The target was a cyanobacterial (Cyanophyceae) protein containing an NfeD-like C-terminal domain. Its site lay mostly on β-strands and adjoining loops, where aromatic and aliphatic side chains sat among positively charged and polar ones.

Target sequence: MSYSNCQGKAVVEREIRPEQKGRVRFRGSWWPARCDEEIIICSGEIVEVVGRCNITLVVQPLGKQQAQEP

Starting binder sequence: SSPEEEELLFEMQEKILAILQRKDLSPEEIAKEVVNIVLSANKKAGGKPGNIPKEMRNILEDIKEYFPEPIKIALKILAQQ

The predicted pose of the binder on its target:
Amino acid sequence: MSYSNCQGKAVVEREIRPEQKGRVRFRGSWWPARCDEEIIICSGEIVEVVGRCNITLVVQPLGKQQAQEP
Amino acid sequence: SSPEEEELLFEMQEKILAILQRKDLSPEEIAKEVVNIVLSANKKAGGKPGNIPKEMRNILEDIKEYFPEPIKIALKILAQQ
């Protein structure tokens, strides 16, 4: 299920891969991050935070819009 | 958990991650601040000193995967409460 408490933009600090968590900077702090799409998001890219599972943020590429809900 | 509990836990996590990333602090200094943050969050939740909720302990265990030394020290201090 989706979690709506943490929204906003983050900057990728360690590359995110489909089967490997990366790291983003979100609101001034580093967070583990994953993307549920089959894509690689490189360091320096801006992503949208769309959820959280424990400490790990769930992110999407900036501009992803059609499927903002699960 | 309730929306109020989720907000409190998220705020606690955010503060802990911020202090863990202070480059000018030792693991021991960070651990003391993590303990203070946890105890403050527990007080806000209406918890008793020395009785840290399982959810807060679970959050620390998740964070320990990424920051082992300061969190290990913090958990030791909390266990002595």

The binder was a helical miniprotein of 81 residues. Its helix 1 lay against target Phe26, Trp30 and Trp31 and formed salt bridges with Arg27 and Arg52, while helix 3 met target Pro32, Asn54 and Ile55. Each variant was made from the baseline, the best design up to that point, and compared with it. All structures were computed, and each swap's effect was inferred from the predicted interface rather than measured.

## Variant 1: Q21M+Y66I

The pair Q21M+Y66I was predicted to be damaging. In helix 1, binder Gln21 had rested against target Ser29 and Trp30 and hydrogen-bonded to the Trp30 backbone, while Tyr66 in helix 3 had covered target Pro32. The variant could not be placed reliably. Losing either the glutamine amide or the contact between ring and proline could have been responsible.

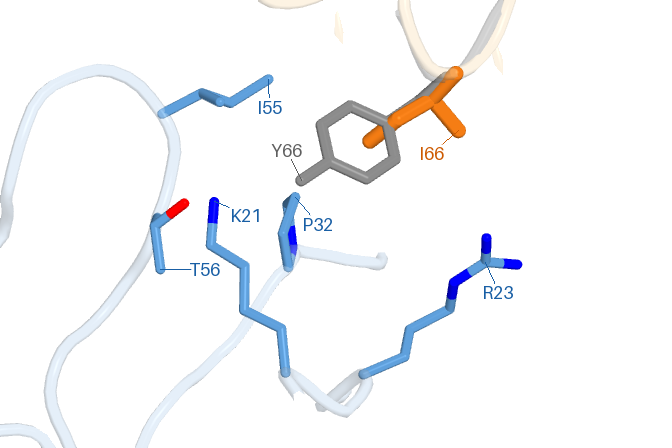
Y66I laid onto the earlier design's pose, with the old side chain in gray, the new one in orange and target residues, including Pro32 and Ile55, in blue. Each close-up shows one of several predicted models, with close polar atoms joined by dashes; some don't hold up in repeat predictions, and the text doesn't count them.

## Variant 2: E6N

E6N was tolerated in the prediction but brought no gain and was not kept. Binder Glu6, early in helix 1, had formed a salt bridge with target Arg52, which neutral asparagine cannot do. The bridge may have contributed little at this stage, although the variant's position on the target was uncertain.

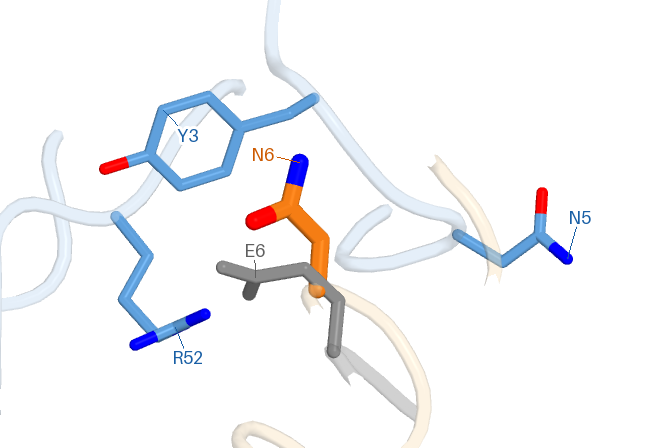
E6N beside target Tyr3, Asn5 and Arg52.

## Variant 3: D62R+Y66N

D62R+Y66N, both in helix 3, came out behind in the prediction. Binder Asp62 had touched target Asn54, and Tyr66 had lain on target Pro32; the new contacts could not be established. Arginine brought positive charge toward an already basic site and asparagine removed an aromatic ring, but their effects were not separated.

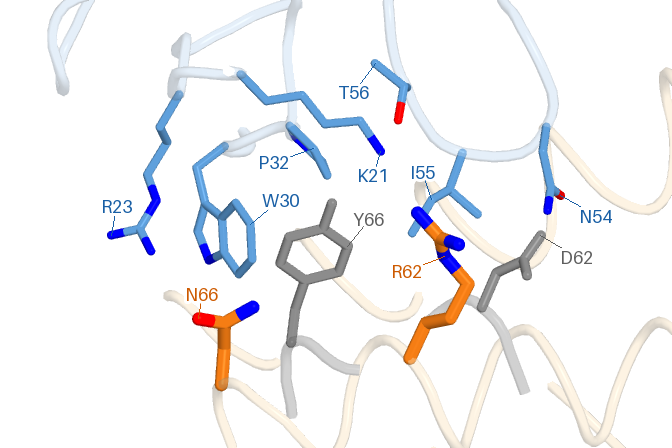
D62R+Y66N with target Lys21, Arg23, Pro32 and Asn54.

## Variant 4: Y66W

The single swap Y66W was predicted to be damaging. Tryptophan kept an aromatic ring at the binder position facing target Pro32, yet no dependable arrangement of the complex emerged. Aromatic character alone therefore seemed insufficient, and the smaller ring or the hydroxyl of tyrosine may have mattered.

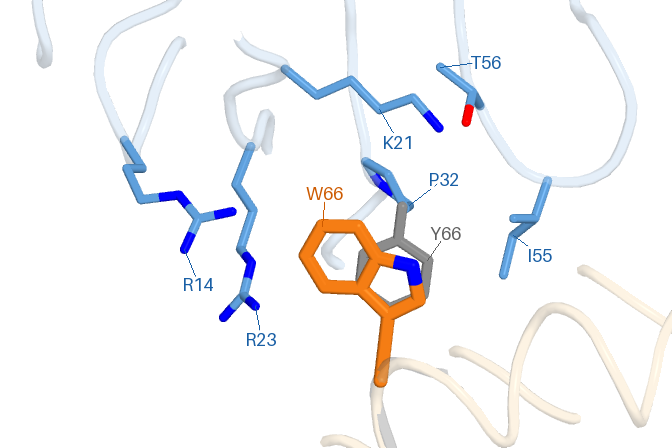
Y66W overlaid on the earlier design's pose, near target Pro32, Ile55 and Thr56.

## Variant 5: Q21L+Y66E

With Q21L+Y66E, the design fell behind the baseline in the prediction. Leucine could not reproduce the hydrogen bond from binder Gln21 to the backbone of target Trp30, and glutamate offered target Pro32 no ring. Either loss was a plausible cause, but the modelled complex was too uncertain to distinguish them.

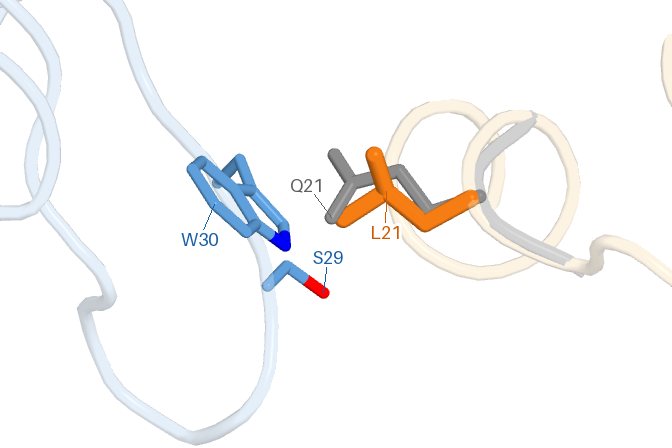
Q21L set onto the earlier design's pose, beside target Ser29 and Trp30.

## Variant 6: Y66E

Y66E alone also came out behind in the prediction, so this swap was unfavorable even with binder Gln21 intact. Its contacts remained unresolved. A flexible, charged side chain was probably a poor substitute for the flat tyrosine face that had met target Pro32.

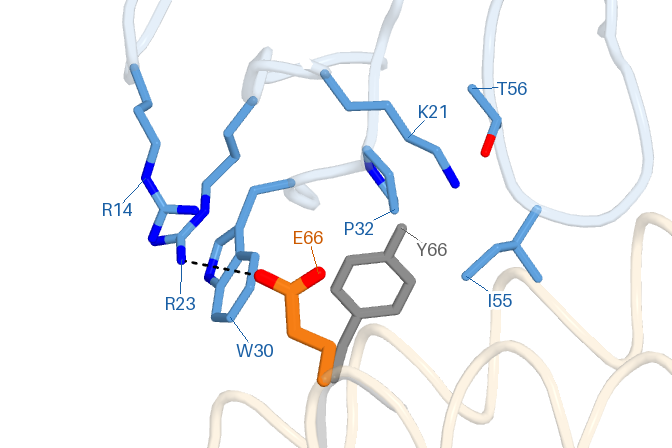
Y66E among target Lys21, Trp30, Pro32 and Ile55.

## Variant 7: D62F

D62F was predicted to be damaging. The swap replaced a small binder acid next to target Asn54 with a bulky hydrophobic ring, and gave no trustworthy placement. This part of helix 3 may have needed a polar, perhaps acidic, side chain.

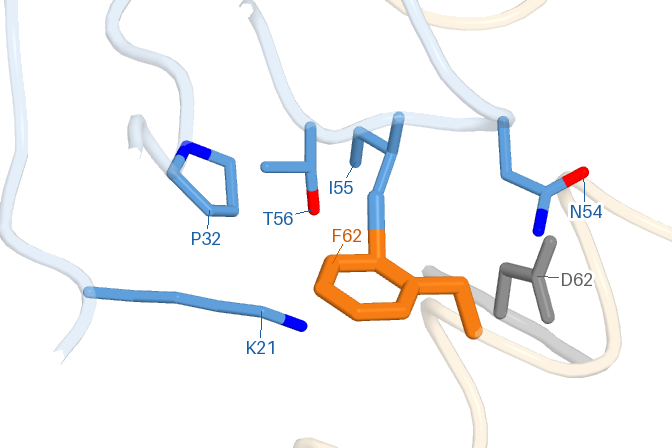
D62F with target Lys21, Asn54, Ile55 and Thr56.

## Variant 8: F10Y+E14K

The prediction put F10Y+E14K, both in helix 1, behind the baseline. Binder Phe10 had nestled among target Cys6, Phe26, Trp31 and Arg52, while Glu14 had paired with target Arg27 and leaned on Trp31. New contacts could not be assigned. A hydroxyl in a largely nonpolar patch, a lysine facing an arginine, or both could account for the result.

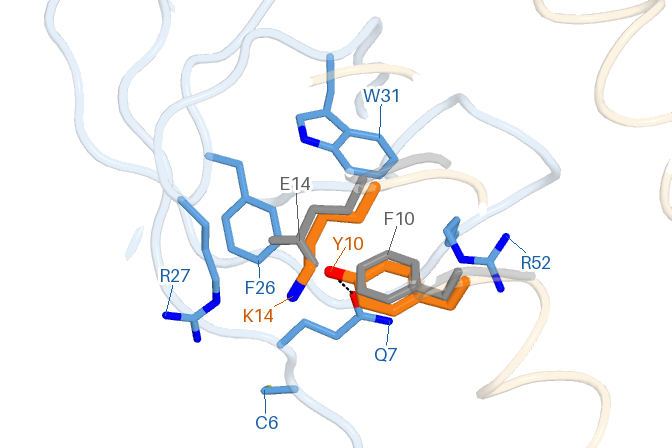
F10Y+E14K near target Phe26, Arg27, Trp31 and Arg52.

## Variant 9: F10L

F10L was damaging in the prediction. Leucine kept binder position 10 hydrophobic, but the variant found no well-defined seat on the target. The patch around target Phe26 and Trp31 appeared to favor the broad, flat ring of phenylalanine over a smaller, branched side chain.

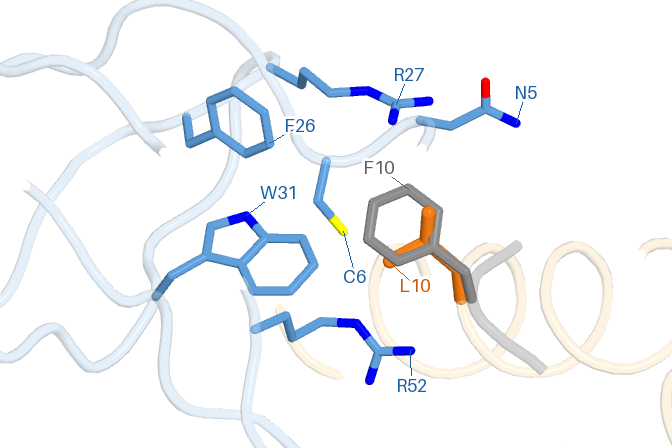
F10L beside target Cys6, Phe26, Trp31 and Arg52.

## Variant 10: Q13F+E14Q

The adjacent helix 1 swaps Q13F+E14Q came out behind in the prediction. Binder Gln13 had contacted target Trp31 and hydrogen-bonded to Arg52, and binder Glu14 had supplied the charge opposite target Arg27. Without a reliable structure, crowding by the new ring and loss of the polar pairings both remained possible explanations.

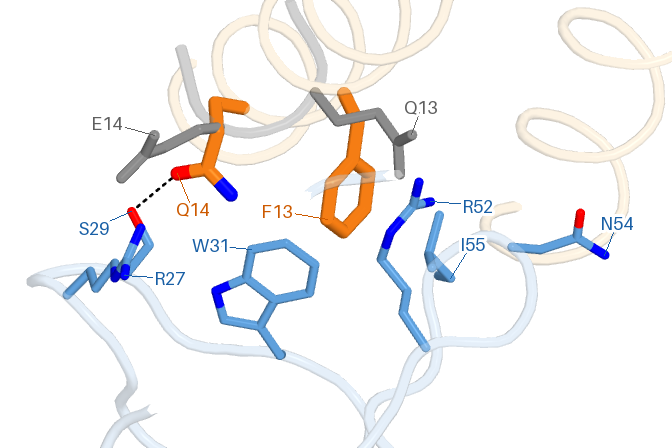
Q13F+E14Q with target Arg27, Trp31, Arg52 and Ile55.

## Variant 11: F10E

F10E was predicted to be damaging, leaving the starting design as the baseline. Although glutamate could in principle pair with target Arg52, no credible complex supported that. The likelier reading was that a carboxylate could not replace the binder's phenyl ring against target Phe26 and Trp31.

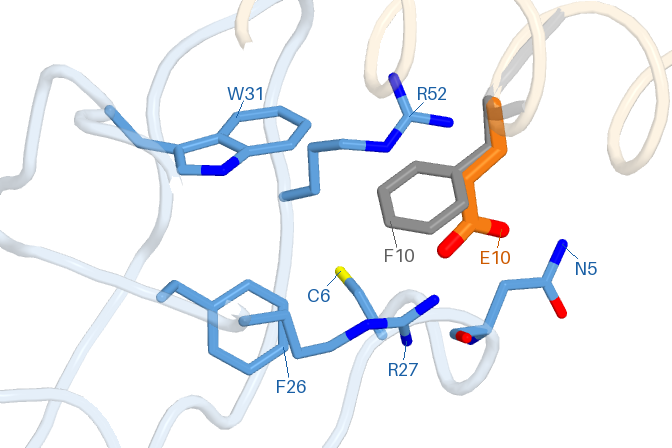
F10E superimposed on the earlier design's pose, near target Phe26, Trp31 and Arg52.

## Variant 12: I63A

I63A came out ahead in the prediction and became the baseline. Binder Ile63 in helix 3 had pressed against target Ile55, whereas alanine only grazed it. Reduced contact does not itself explain a gain, but the smaller side chain may have let the helix settle more comfortably against the loop carrying Ile55.

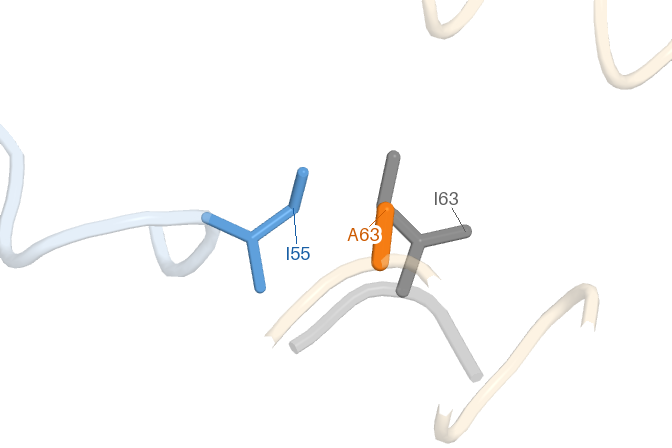
I63A opposite target Ile55.

## Variant 13: F10Q

On the I63A baseline, F10Q was predicted to be damaging. In that baseline, binder Phe10 lay against target Gln7, Phe26 and Leu57. Glutamine gave up these contacts and merely brushed target Arg27 and Arg52, and a new contact between binder Tyr66 and target Ile55 did not compensate. Together with the leucine and glutamate results, this suggested that position 10 needed its nonpolar ring.

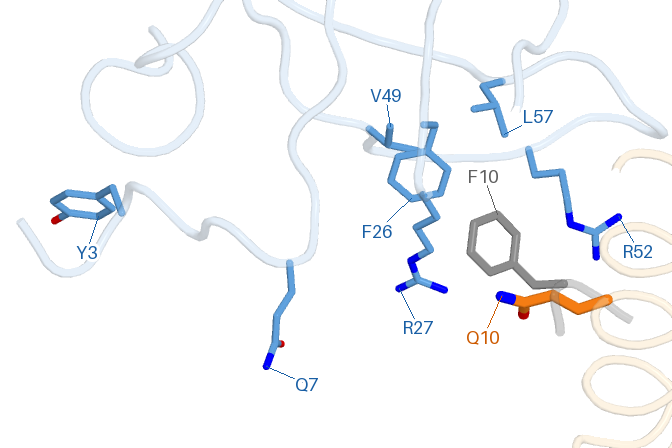
F10Q among target Gln7, Phe26, Arg27, Arg52 and Leu57.

## Variant 14: L17F

L17F came out level in the prediction and was not carried forward. Binder Leu17 in helix 1 had touched target Trp31 and Ile55. Phenylalanine kept both and reached Pro32, while binder Tyr66 gained contact with target Ile55. The added contact brought no evident benefit, suggesting that leucine already filled this hydrophobic spot adequately.

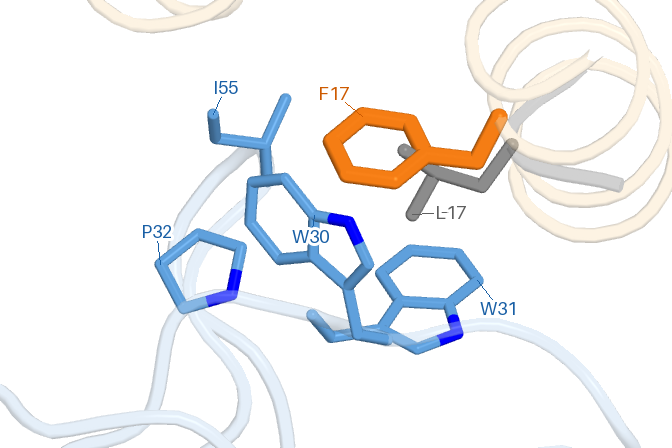
L17F with target Trp30, Trp31, Pro32 and Ile55.

## Variant 15: D62E

D62E was predicted to be advantageous and joined I63A in the baseline. Binder Asp62 had hydrogen-bonded to target Asn54 and lain against Asn54 and Ile55. Glutamate stayed against Ile55, formed a salt bridge with target Lys21, and hydrogen-bonded to Thr56 and the Ile55 backbone. Its extra methylene apparently carried the same charge to better partners. Elsewhere, binder Ile59 and Tyr66 gained contact with target Ile55, while binder Leu17 lost it.

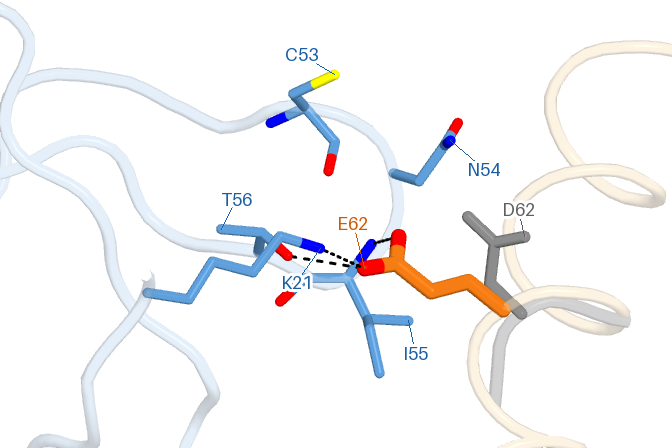
D62E beside target Lys21, Asn54, Ile55 and Thr56.

## Variant 16: E6V+F67G

E6V+F67G came out far behind in the prediction. Binder Glu6 had paired with target Arg52, and Phe67, in the loop after helix 3, had rested on target Trp30. The variant could not be positioned with any certainty. The earlier tolerance of E6N cast suspicion on the lost ring and added flexibility at position 67, but that comparison involved a different swap and baseline, so neither change could be singled out.

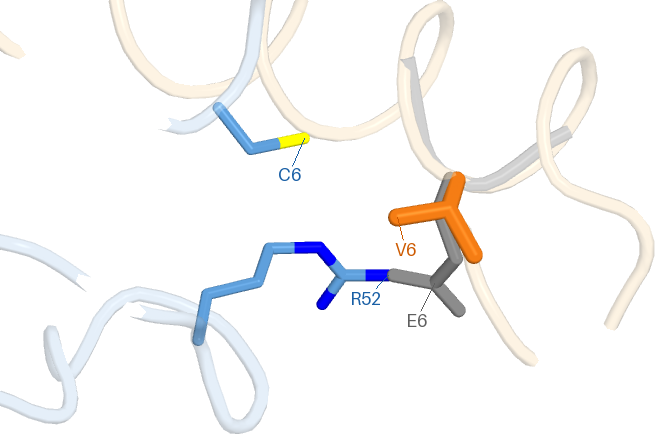
E6V laid onto the earlier design's pose, near target Cys6 and Arg52.

## Variant 17: P3M+E7Q

P3M+E7Q was predicted to be tolerated, and the baseline stayed as it was. Neither proline nor methionine at binder position 3 made a persistent target contact. Binder Glu7 had touched and hydrogen-bonded to target Asn5, which glutamine did not maintain, and binder Ile59 lost contact with target Ile55. These interactions seemed to contribute little.

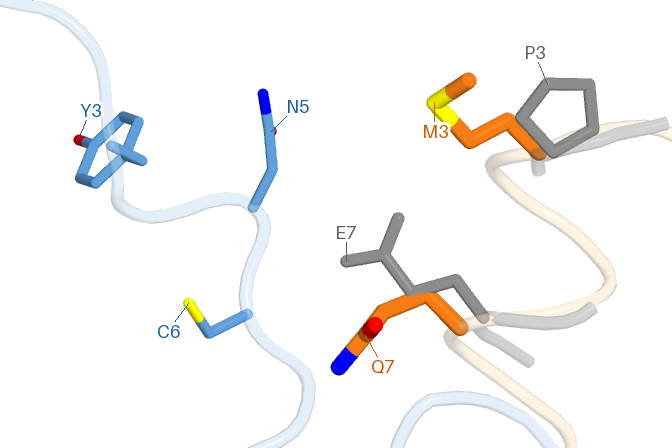
P3M+E7Q with target Tyr3, Asn5 and Cys6.

## Variant 18: Q13A+E33N

Q13A+E33N came out far ahead in the prediction, and both swaps were kept. Binder Gln13 had contacted target Trp31, Arg52 and Ile55 and hydrogen-bonded to the Asn54 backbone, whereas alanine touched only Trp31. Binder Leu17 regained target Ile55, Ile59 lost it, and Glu62 added a hydrogen bond to the backbone of target Thr56. Position 33, in helix 2, had no lasting target contact before or after. A smaller residue at position 13 may have let its neighbors seat better, although neither swap was tested alone.

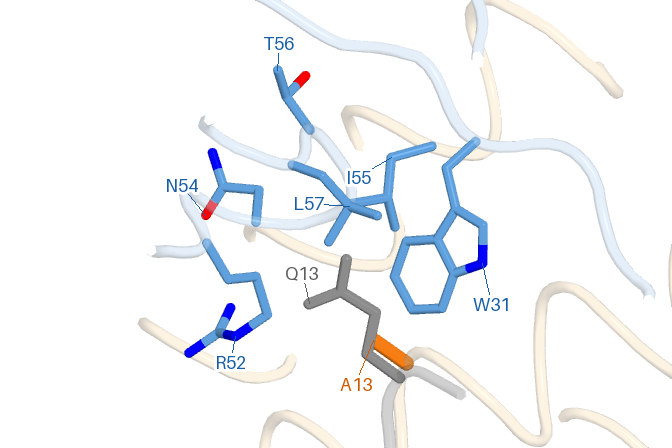
Q13A among target Trp31, Arg52, Asn54, Ile55 and Thr56.

## The resulting design and the target's preferences

The best design overall carried Q13A+E33N+D62E+I63A. It came out far ahead of the start in the prediction, with a confidently modelled interface.

Final binder sequence: SSPEEEELLFEMAEKILAILQRKDLSPEEIAKNVVNIVLSANKKAGGKPGNIPKEMRNILEEAKEYFPEPIKIALKILAQQ

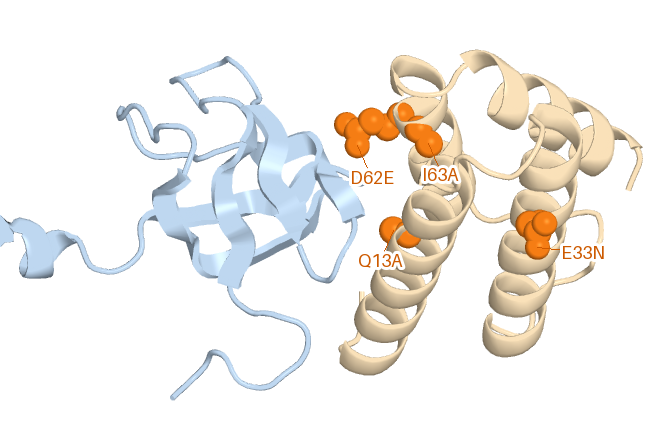
The whole final complex, with the target in pale blue, the binder in pale orange and side chains that differ from the start as orange spheres.

On helix 1, the predictions favored phenylalanine at binder position 10, against target Phe26, Trp31, Arg52 and Leu57, and accepted leucine or phenylalanine at position 17, against target Trp31 and Ile55. Around this core, binder Glu14 paired with target Arg27 and Gln21 hydrogen-bonded to the backbone of target Trp30, though both were only changed alongside other positions. Binder Glu6 paired with target Arg52 but appeared less critical.

On helix 3 and the following loop, the predictions favored glutamate at binder position 62, long enough to reach target Lys21, Ile55 and Thr56, and tyrosine at 66, over target Trp30, Pro32 and Ile55. Binder Phe67 on target Trp30 was probably also worth keeping. Near target Trp31 and Ile55, small side chains did well: alanine at binder position 63 and, with less certain attribution, at 13.

The predictions argued against aliphatic, polar or charged replacements for binder Phe10, against tryptophan or glutamate at 66, and against a bulky ring at 62. Paired swaps also suggested caution with positive charge at 14 or 62. Overall, they favored aromatic rings on the target's hydrophobic patches, acids within reach of its basic residues, and room around its Ile55 loop.